User: The target is a SnoaL-like domain protein from an unclassified Amycolatopsis: METVAEQFNARINAHDLTGLGRLMSDDHRFVDTGGNVVAGKRACLAAWSEFFVAFPEYRNVVDSVTTEGSRISITGHSICPGHPALEGPARWTAVISADELVAEWHVQQG
The starting antibody Fv is: VH: QVQLQQSGAELVKPGASVKLSCKASGYDFTYVATYWVKQRPGQGLEWIGEIFPEDGKANFNEKFKSKATLTVDKSSSTAYMQLSSLTSEDSAVYYCTRRPFPGYWGQGTLVTVSA VL: DIQMTQSPASLSVSVGETVTITCRASENSVYGLAWYQQKQGKSPQLLVYANSRLADGVPSRFSGSGSGTQYSLKINSLQSEDFGSYYCQHKSYTQVTFGGGTKLEIK

Predicted structure:
């Protein structure tokens, strides 16, 4: 059985904007490795749309998943051939809403 | 085919306002941000701002936050930029473009501010 | 608050020469750096995006490179149709910044 965080990551790997949108709460926020925040579902989808055009080979590889309350943490690494700055160990933390949607997706360098 | 068709040249007086249009076709306008860019004669490109048609929210270059107002009409797939309190510094060609699908720019609209 | 330094501002060169234009950004570009060519009287045209990816139809004599805060556009064996202006572009999630431009003129 996949967690909603794993489903969200699968939509990232599929470059599936519609699927990502279905998993996001309306107040969804994205936090990147530098701590920059994109607030709002539509702004996040626009950012993902541009990211997928720029980096069509980008994907996340999951190594482990842990759940603590409303937070799900995924450890693994990112792959993007030709773009070493986007590669390497990472941790993704999803904050899950009461409606089982992703309220926050936070990326940290592993 | 993706097209961004801009409104025609404007000759306006200092202190007036002007509203420029950018009609999009060939893509899903609602889910693609529209960007506006200024270019004064013989000068470089300046980003003015962007608008997200789905919710009508905009981000601006701080330099243009009090100068430009961005709006959309989703039913006609048209983006608008209103420039207010015009001065000679506003005389420029104004482009609309879109992202993340680069390579498609409008043809530009010349605005001339003259007494 | 992104600062871009593009150099040189202008360059006078002959057909057949190799040209390098540089951009320095105050911070990393989330989507990679883009390069545009603008011929006189025309809208800008995309040459390079994501630092080094050539846009469709762009001749292989153009190449982009760099990462982090330092970027270059290289034109090998300049052709007569390559004269014009060149701009780099940085984008964060909420802001777009163009370099100051490089005017490439025939010597």
């Amino acid at each position: 059985m996949e967690t909603v965080a794993e489903q969200f990551n699968a939509r990232i790997n599929a470059h599936d904007l519609t699927g990502l949108g279905r998993l996001m709460s309306d107040d969804h926020r994205f936090v990147d490795t530098g701590g920059n925040v994109v607030a709002g579902k539509r702004a996040c989808l626009a950012a993902w749309s541009e990211f997928f055009v720029a980096f069509p080979e980008y994907r996340n590889v999951v190594d482990s998943v842990t759940t603590e309350g409303s937070r799900i943490s995924i450890t693994g690494h990112s792959i993007c051939p030709g773009h070493p700055a986007l590669e390497g160990p990472a941790r993704w933390t999803a904050v899950i809403s009461a409606d089982e949607l992703v309220a926050e997706w936070h990326v940290q360098q592993g | 085919q993706v097209q961004l068709q801009q409104s025609g040249a404007e000759l306006v007086k200092p202190g007036a306002s002007v509203k420029l249009s950018c009609k999009a076709s060939g893509y899903d306008f609602t889910y693609v941000a529209t960007y506006w860019v200024k270019q004064r004669p013989g000068q470089g490109l300046e980003w003015i701002g962007e608008i997200f048609p789905e919710d009508g929210k905009a981000n601006f270059n701080e330099k243009f936050k009090s100068k430009a107002t961005l709006t959309v009409d989703k039913s006609s797939s048209t983006a608008y930029m209103q420039l207010s309190s015009l001065t000679s510094e506003d005389s420029a060609v104004y482009y609309c473009t879109r992202r993340p699908f680069p390579g498609y720019w409008g043809q530009g609209t010349l605005v001339t501010v003259s007494a | 608050d992104i600062q871009m330094t593009q150099s040189p501002a202008s360059l006078s060169v002959s057909v057949g020469e190799t040209v390098t234009i540089t951009c320095r950004a105050s911070e990393n570009s989330v989507y990679g750096l883009a390069w545009y060519q603008q011929k006189q009287g025309k809208s800008p045209q995309l040459l390079v995006y994501a630092n080094s990816r050539l846009a469709d139809g762009v001749p292989s004599r153009f190449s982009g490179s760099g990462s982090g805060t330092q970027y270059s556009l290289k034109i090998n064996s300049l052709q007569s149709e390559d004269f014009g202006s060149y701009y780099c572009q940085h984008k964060s999630y909420t802001q777009v910044t163009f370099g100051g431009g490089t005017k490439l003129e025939i010597k």
Where is the site?

Model: It centres on a helical stretch from target R42 to A54, bordered by strand residues F30, D32, N36 and V38 and loop residues F55 to E57. Numbering runs sequentially along each chain. All structures and binding outcomes here are model predictions, not measurements.

User: Heavy K57, in CDR-H2, has no steady target contact. Briefly: heavy K57E and binding?

Model: Predicted binding improves. The glutamate forms a salt bridge with target R42, so opposite charges probably explain the gain. This becomes the baseline.

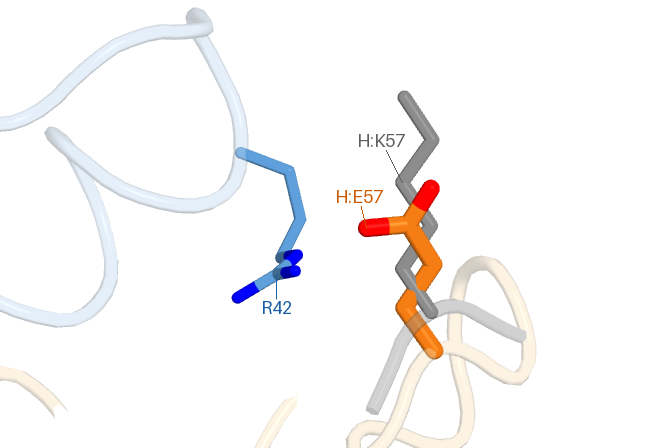
Heavy K57E beside target R42, with the old side chain gray, the new one orange and target residues blue. Each close-up shows one of several predicted models, with close polar atoms joined by dashes; only those that persist from model to model count as bonds in the text.

User: Light Y31, in CDR-L1, hydrogen-bonds to the target A47 backbone and packs against E50 and F51. Does heavy E57L + light Y31N compromise recognition?

Model: Yes, severely in the prediction. No reliable pose emerges. Removing the new salt bridge, the aromatic ring or both could be responsible.

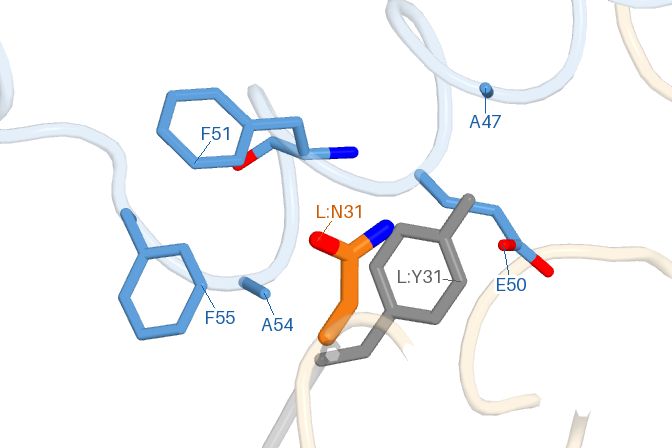
Light Y31N with target A47, E50 and F51.

User: In CDR-H3, heavy F101 grazes target V53 and P102 has no steady contact. Would you keep heavy F101A + P102K?

Model: Drop it; predicted binding suffers. Heavy K102 reaches target V53, while A101 makes no lasting contact. Losing proline may loosen the loop, but the substitutions aren't separated.

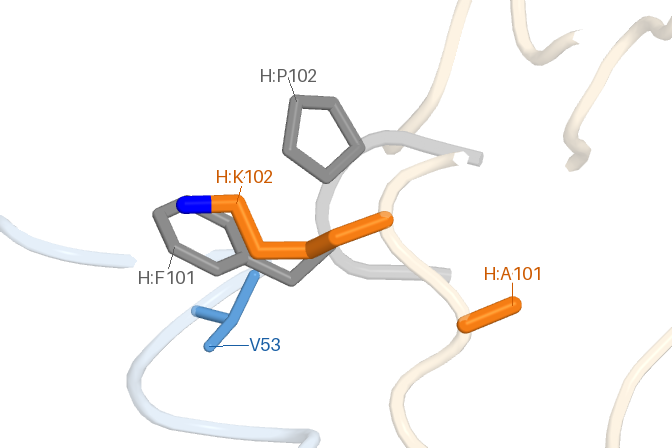
Heavy F101A + P102K near target V53.

User: Light Y31 lies against the helix, and light S52 brushes target H83. Would light Y31V + S52A be worth adopting?

Model: No, predicted binding declines sharply, with no dependable pose. Both designs replacing light Y31 lose their pose, which suggests the tyrosine matters, though each carries another substitution.

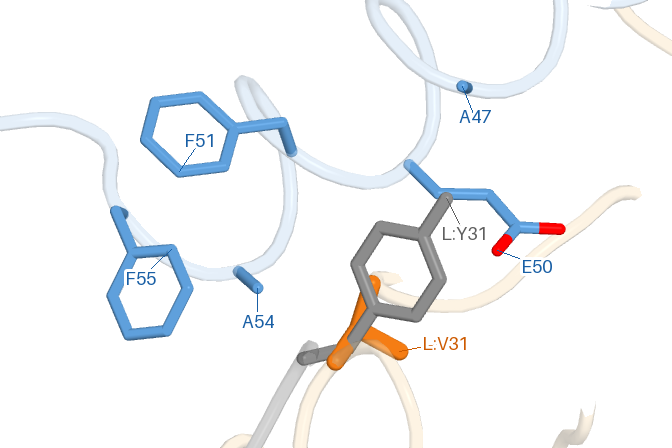
Light Y31V with target A47, E50 and F51.

User: Heavy R99 packs against target E50, and F101 skims V53. Does heavy R99G + F101A hold on as well?

Model: Yes, and even better in the model, making it the baseline. Heavy G99 only grazes target E50 and V53, and A101 has no steady contact. The pose shifts: heavy Y35 hydrogen-bonds to target E50 and heavy F52 packs there, although heavy E50 brings a like charge close. Heavy F52 leaves target R42, and light A50 leaves target A54 and F55. Less bulk in CDR-H3 may permit this seating.

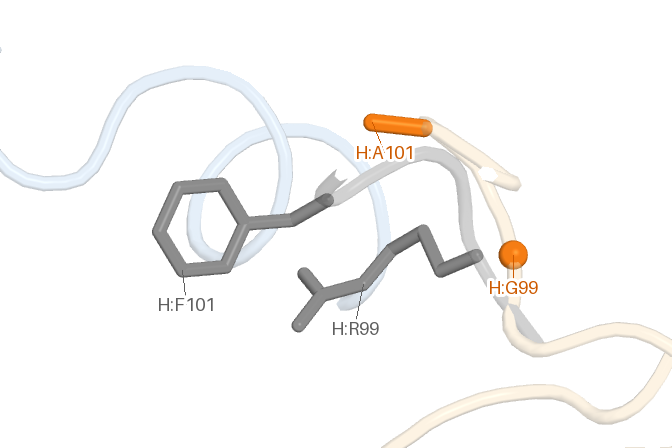
Heavy R99G + F101A, with the old binder laid onto the new pose.

User: Heavy P100 rests on target E50, V53 and A54. What does heavy P100A do to binding?

Model: It impairs predicted binding. Alanine still touches target E50 and adds a backbone hydrogen bond to it, but loses V53 and A54. Proline's rigid ring probably fits the helix better.

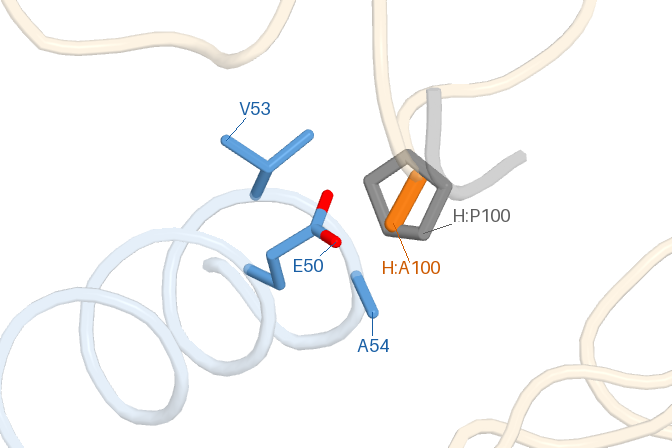
Heavy P100A with target E50, V53 and A54.

User: Heavy E50 sits near target E50, and light A50 brushes target H83. Does heavy E50Q + light A50G compromise recognition?

Model: Yes, modelled recognition weakens. Glutamine replaces the repulsion with a hydrogen bond, and glycine grazes target F55 and H83. However, heavy F52 leaves target E50 and heavy E57 leaves target R42, which may outweigh that relief.

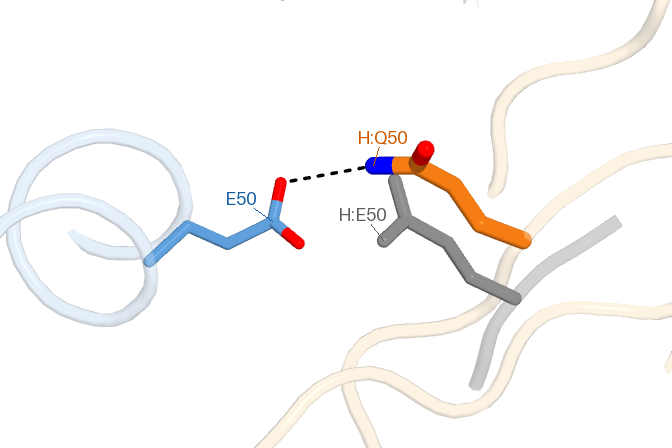
Heavy E50Q beside target E50.

User: In CDR-L3, light K91 salt-bridges target E50, while light Y93 packs on target F30, D32 and V38 and hydrogen-bonds to D32. Keep or drop light K91N + Y93T?

Model: Drop it; predicted binding suffers badly, and no trustworthy pose remains. Losing both a charge pair and a ring across the strands is the likely cause, in unknown shares.

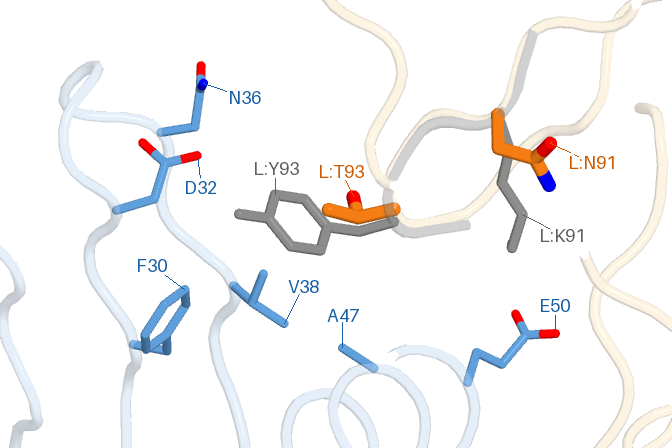
Light K91N + Y93T laid onto the earlier pose, with target F30, D32, V38 and E50.

User: Heavy Y35 hydrogen-bonds to target E50, which heavy G99 grazes. Is heavy Y35F + G99P worth adopting?

Model: No, computed binding falls steeply. Proline packs on target E50, but phenylalanine lacks the hydroxyl and loses contact. Heavy F52 and E57 also lose packing. The missing hydrogen bond or a constrained loop could be at fault.

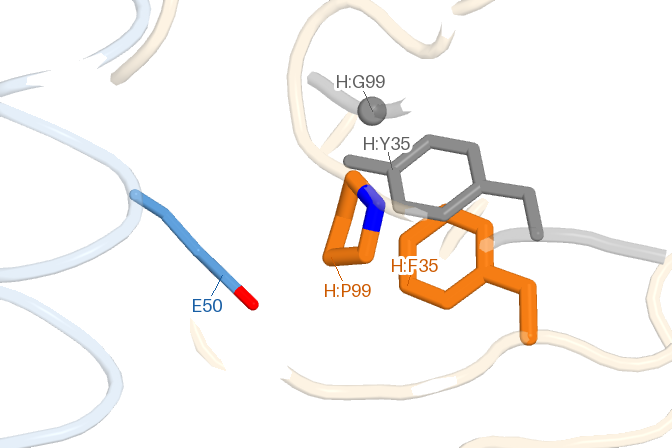
Heavy Y35F + G99P near target E50.

User: Heavy E54 has no steady contact, and light Y93 covers the strands, bonding to target D32. Does heavy E54W + light Y93F hold on as well?

Model: Yes, about as well in the prediction, so the baseline stays. Tryptophan packs on target L17, L45 and A46. Phenylalanine lies on target F30, V38 and A47 without the D32 bond. Either the hydroxyl is dispensable or the new hydrophobic packing compensates.

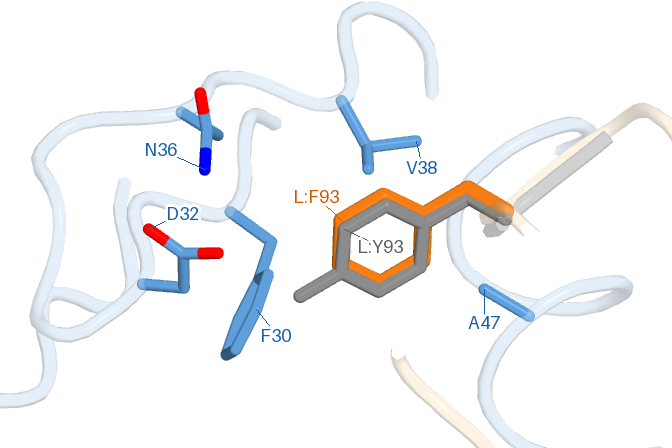
Light Y93F with target F30, D32, V38 and A47.

User: Heavy D55 salt-bridges target R42, and light Y31 bonds to target A47 while touching E50, F51 and A54. Briefly: heavy D55W + light Y31L?

Model: Predicted binding is impaired. Tryptophan lies against target R42, L45 and A46, and leucine keeps the tyrosine's packing. Both polar interactions vanish, though, and hydrophobic contact apparently cannot replace them.

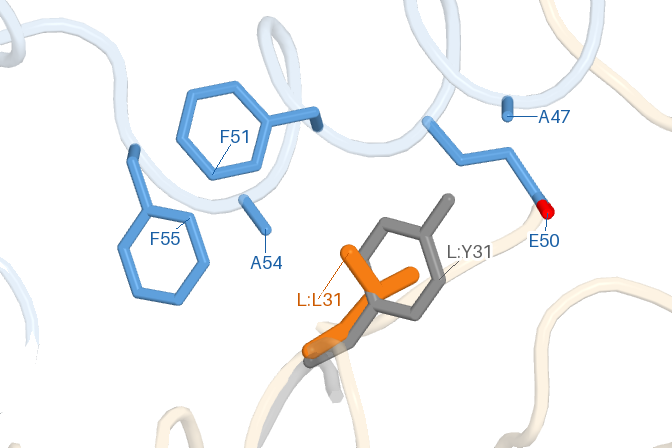
Light Y31L with target A47, E50, F51 and A54.

User: Heavy D55 pairs with target R42, and heavy G99 skims target E50 and V53. Does heavy D55S + G99A compromise recognition?

Model: Yes, in the model. Serine touches target R42 with a backbone hydrogen bond but no charge pairing, while alanine adds no contact. The lost charge or glycine's lost flexibility may explain it.

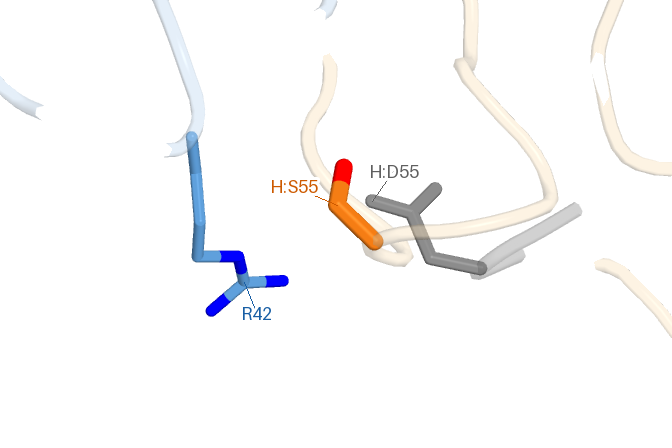
Heavy D55S beside target R42.

User: Heavy P100 sits on target E50, V53 and A54, and light K91 salt-bridges target E50. Would you keep heavy P100G + light K91R?

Model: Drop it; predicted binding is far weaker. Glycine offers only a backbone hydrogen bond to target E50. Arginine packs there but, despite its charge, forms no salt bridge. Both losses plausibly contribute.

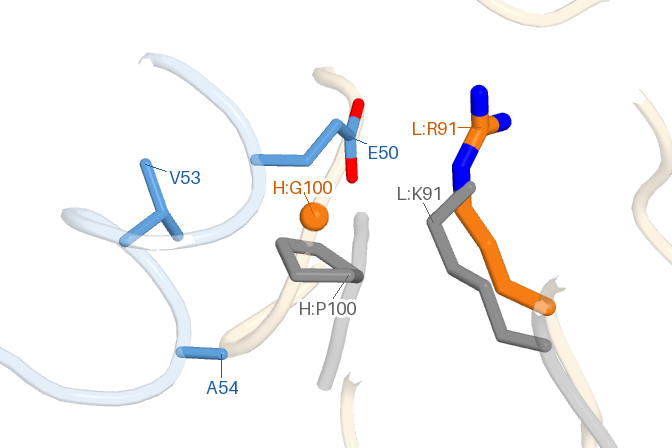
Heavy P100G + light K91R with target E50, V53 and A54.

User: Heavy G103, in CDR-H3, has no steady contact. Is heavy G103S worth adopting?

Model: Not especially; predicted binding barely changes. Serine also stays clear of the target, which probably explains the tolerance.

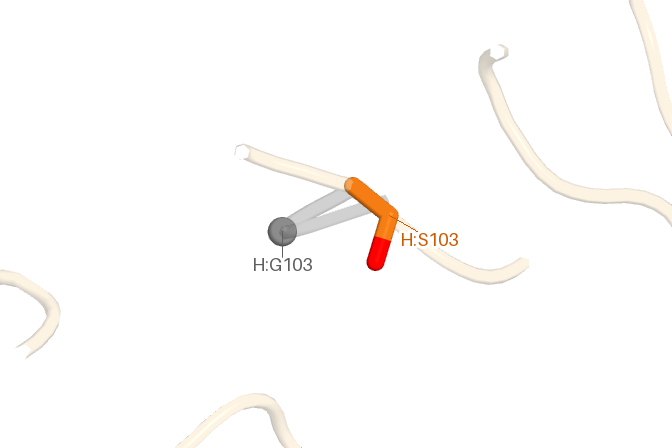
Close-up of heavy G103S.

User: Heavy E57 touches target R42, and heavy P100 meets target E50, V53 and A54. Does heavy E57K + P100A hold on as well?

Model: No, far less well in the model. Lysine loses target R42, and alanine retains only E50. The drop exceeds that of heavy P100A alone, suggesting again that R42 prefers an acidic neighbour.

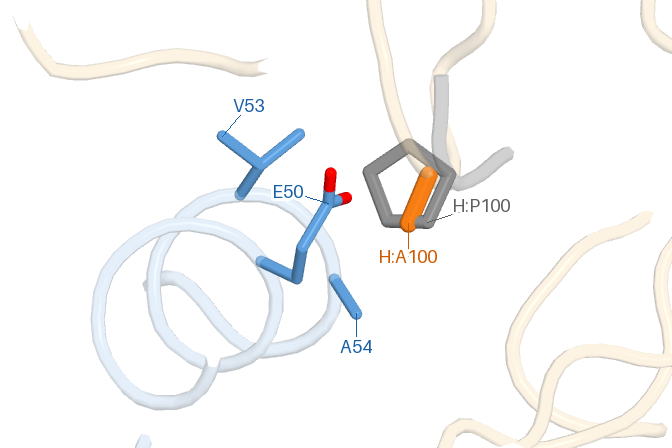
Heavy P100A with target E50, V53 and A54.

User: With that proline against the helix, what does heavy P100R do?

Model: It greatly impairs predicted binding, leaving no credible pose. Although target E50 is acidic, arginine probably fits poorly here and sacrifices proline's shape.

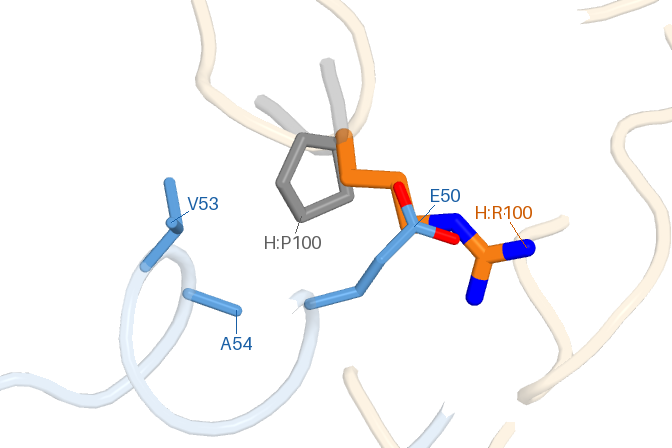
Heavy P100R laid onto the earlier pose, with target E50, V53 and A54.

User: Heavy A33 grazes target E50, where heavy P100 also packs. Does heavy A33L + P100L compromise recognition?

Model: Yes, predicted recognition declines. Heavy L33 packs on target A46 and E50. Heavy L100 touches target E50 and bonds to it through the backbone, but misses V53 and A54. Hydrophobicity alone seems no substitute for proline, though L33 may share the blame.

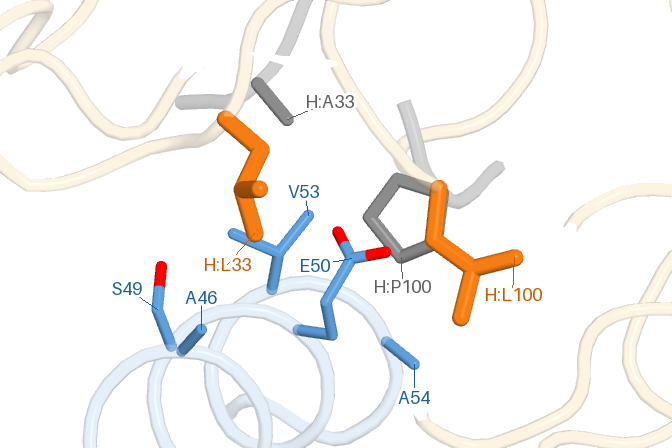
Heavy A33L + P100L with target A46, E50, V53 and A54.

User: Heavy D28 and F29, in CDR-H1, have no steady contacts. Keep or drop heavy D28T + F29D?

Model: Keep it as the baseline; predicted binding improves. Heavy T28 stays clear and D29 merely brushes target S49, so direct contacts don't explain the gain. The pose shifts, bringing heavy Y31 onto target L45 and heavy F52 and E54 onto target R42. Heavy Y35 and F52 leave target E50, and its repulsion with heavy E50 disappears, which may help.

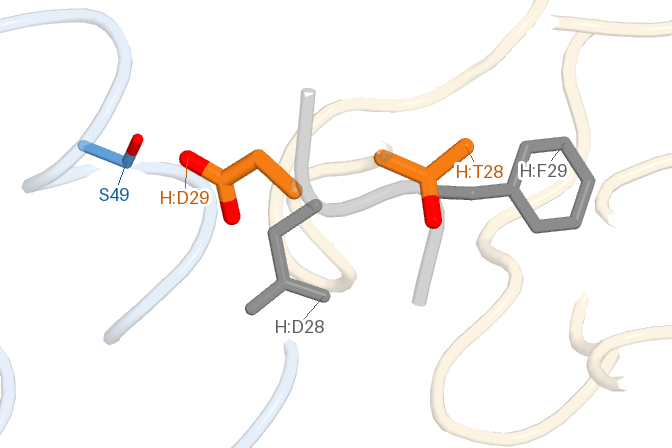
Heavy D28T + F29D near target S49, with the old binder laid onto the new pose.

User: Which design is best overall?

Model: That one, carrying heavy D28T + F29D + K57E + R99G + F101A. Its interface is confidently modelled, and its predicted binding is far better than the start's.
Its sequence is: VH: QVQLQQSGAELVKPGASVKLSCKASGYTDTYVATYWVKQRPGQGLEWIGEIFPEDGEANFNEKFKSKATLTVDKSSSTAYMQLSSLTSEDSAVYYCTRGPAPGYWGQGTLVTVSA VL: DIQMTQSPASLSVSVGETVTITCRASENSVYGLAWYQQKQGKSPQLLVYANSRLADGVPSRFSGSGSGTQYSLKINSLQSEDFGSYYCQHKSYTQVTFGGGTKLEIK

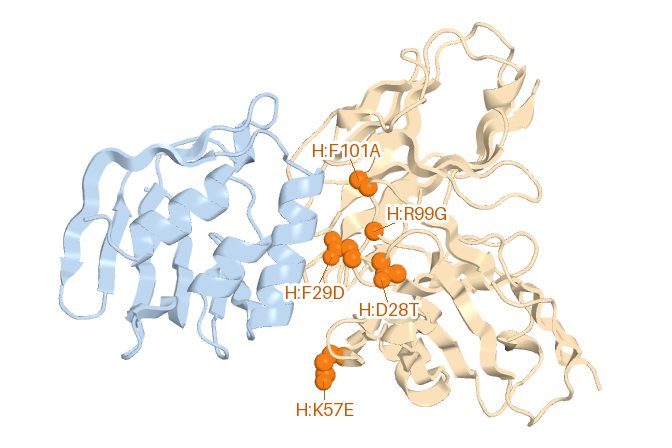
The final complex, target pale blue and binder pale orange, with changed side chains as orange spheres.

User: What does this target want from a binder?

Model: The predictions favor acidic CDR-H2 residues near target R42. Heavy D55 makes the final salt bridge, while E57 helps earlier but has no steady contact in the final pose. Heavy Y31 and F52 add aromatic packing around target R42, L45 and A46.

They also favor proline at heavy 100 and lysine at light 91 against target E50, tyrosine at light 31 for the target A47 backbone, and an aromatic ring at light 93 over the strands. Light R53 pairs with target E57 throughout the start and final models, though no substitution tests it. Small residues at heavy 99 and 101 do well together.

They argue against replacing heavy P100, placing lysine at heavy 57, or trading salt bridges and the light Y31 hydrogen bond for hydrophobic bulk. Much of this evidence comes from paired substitutions, so individual contributions remain uncertain.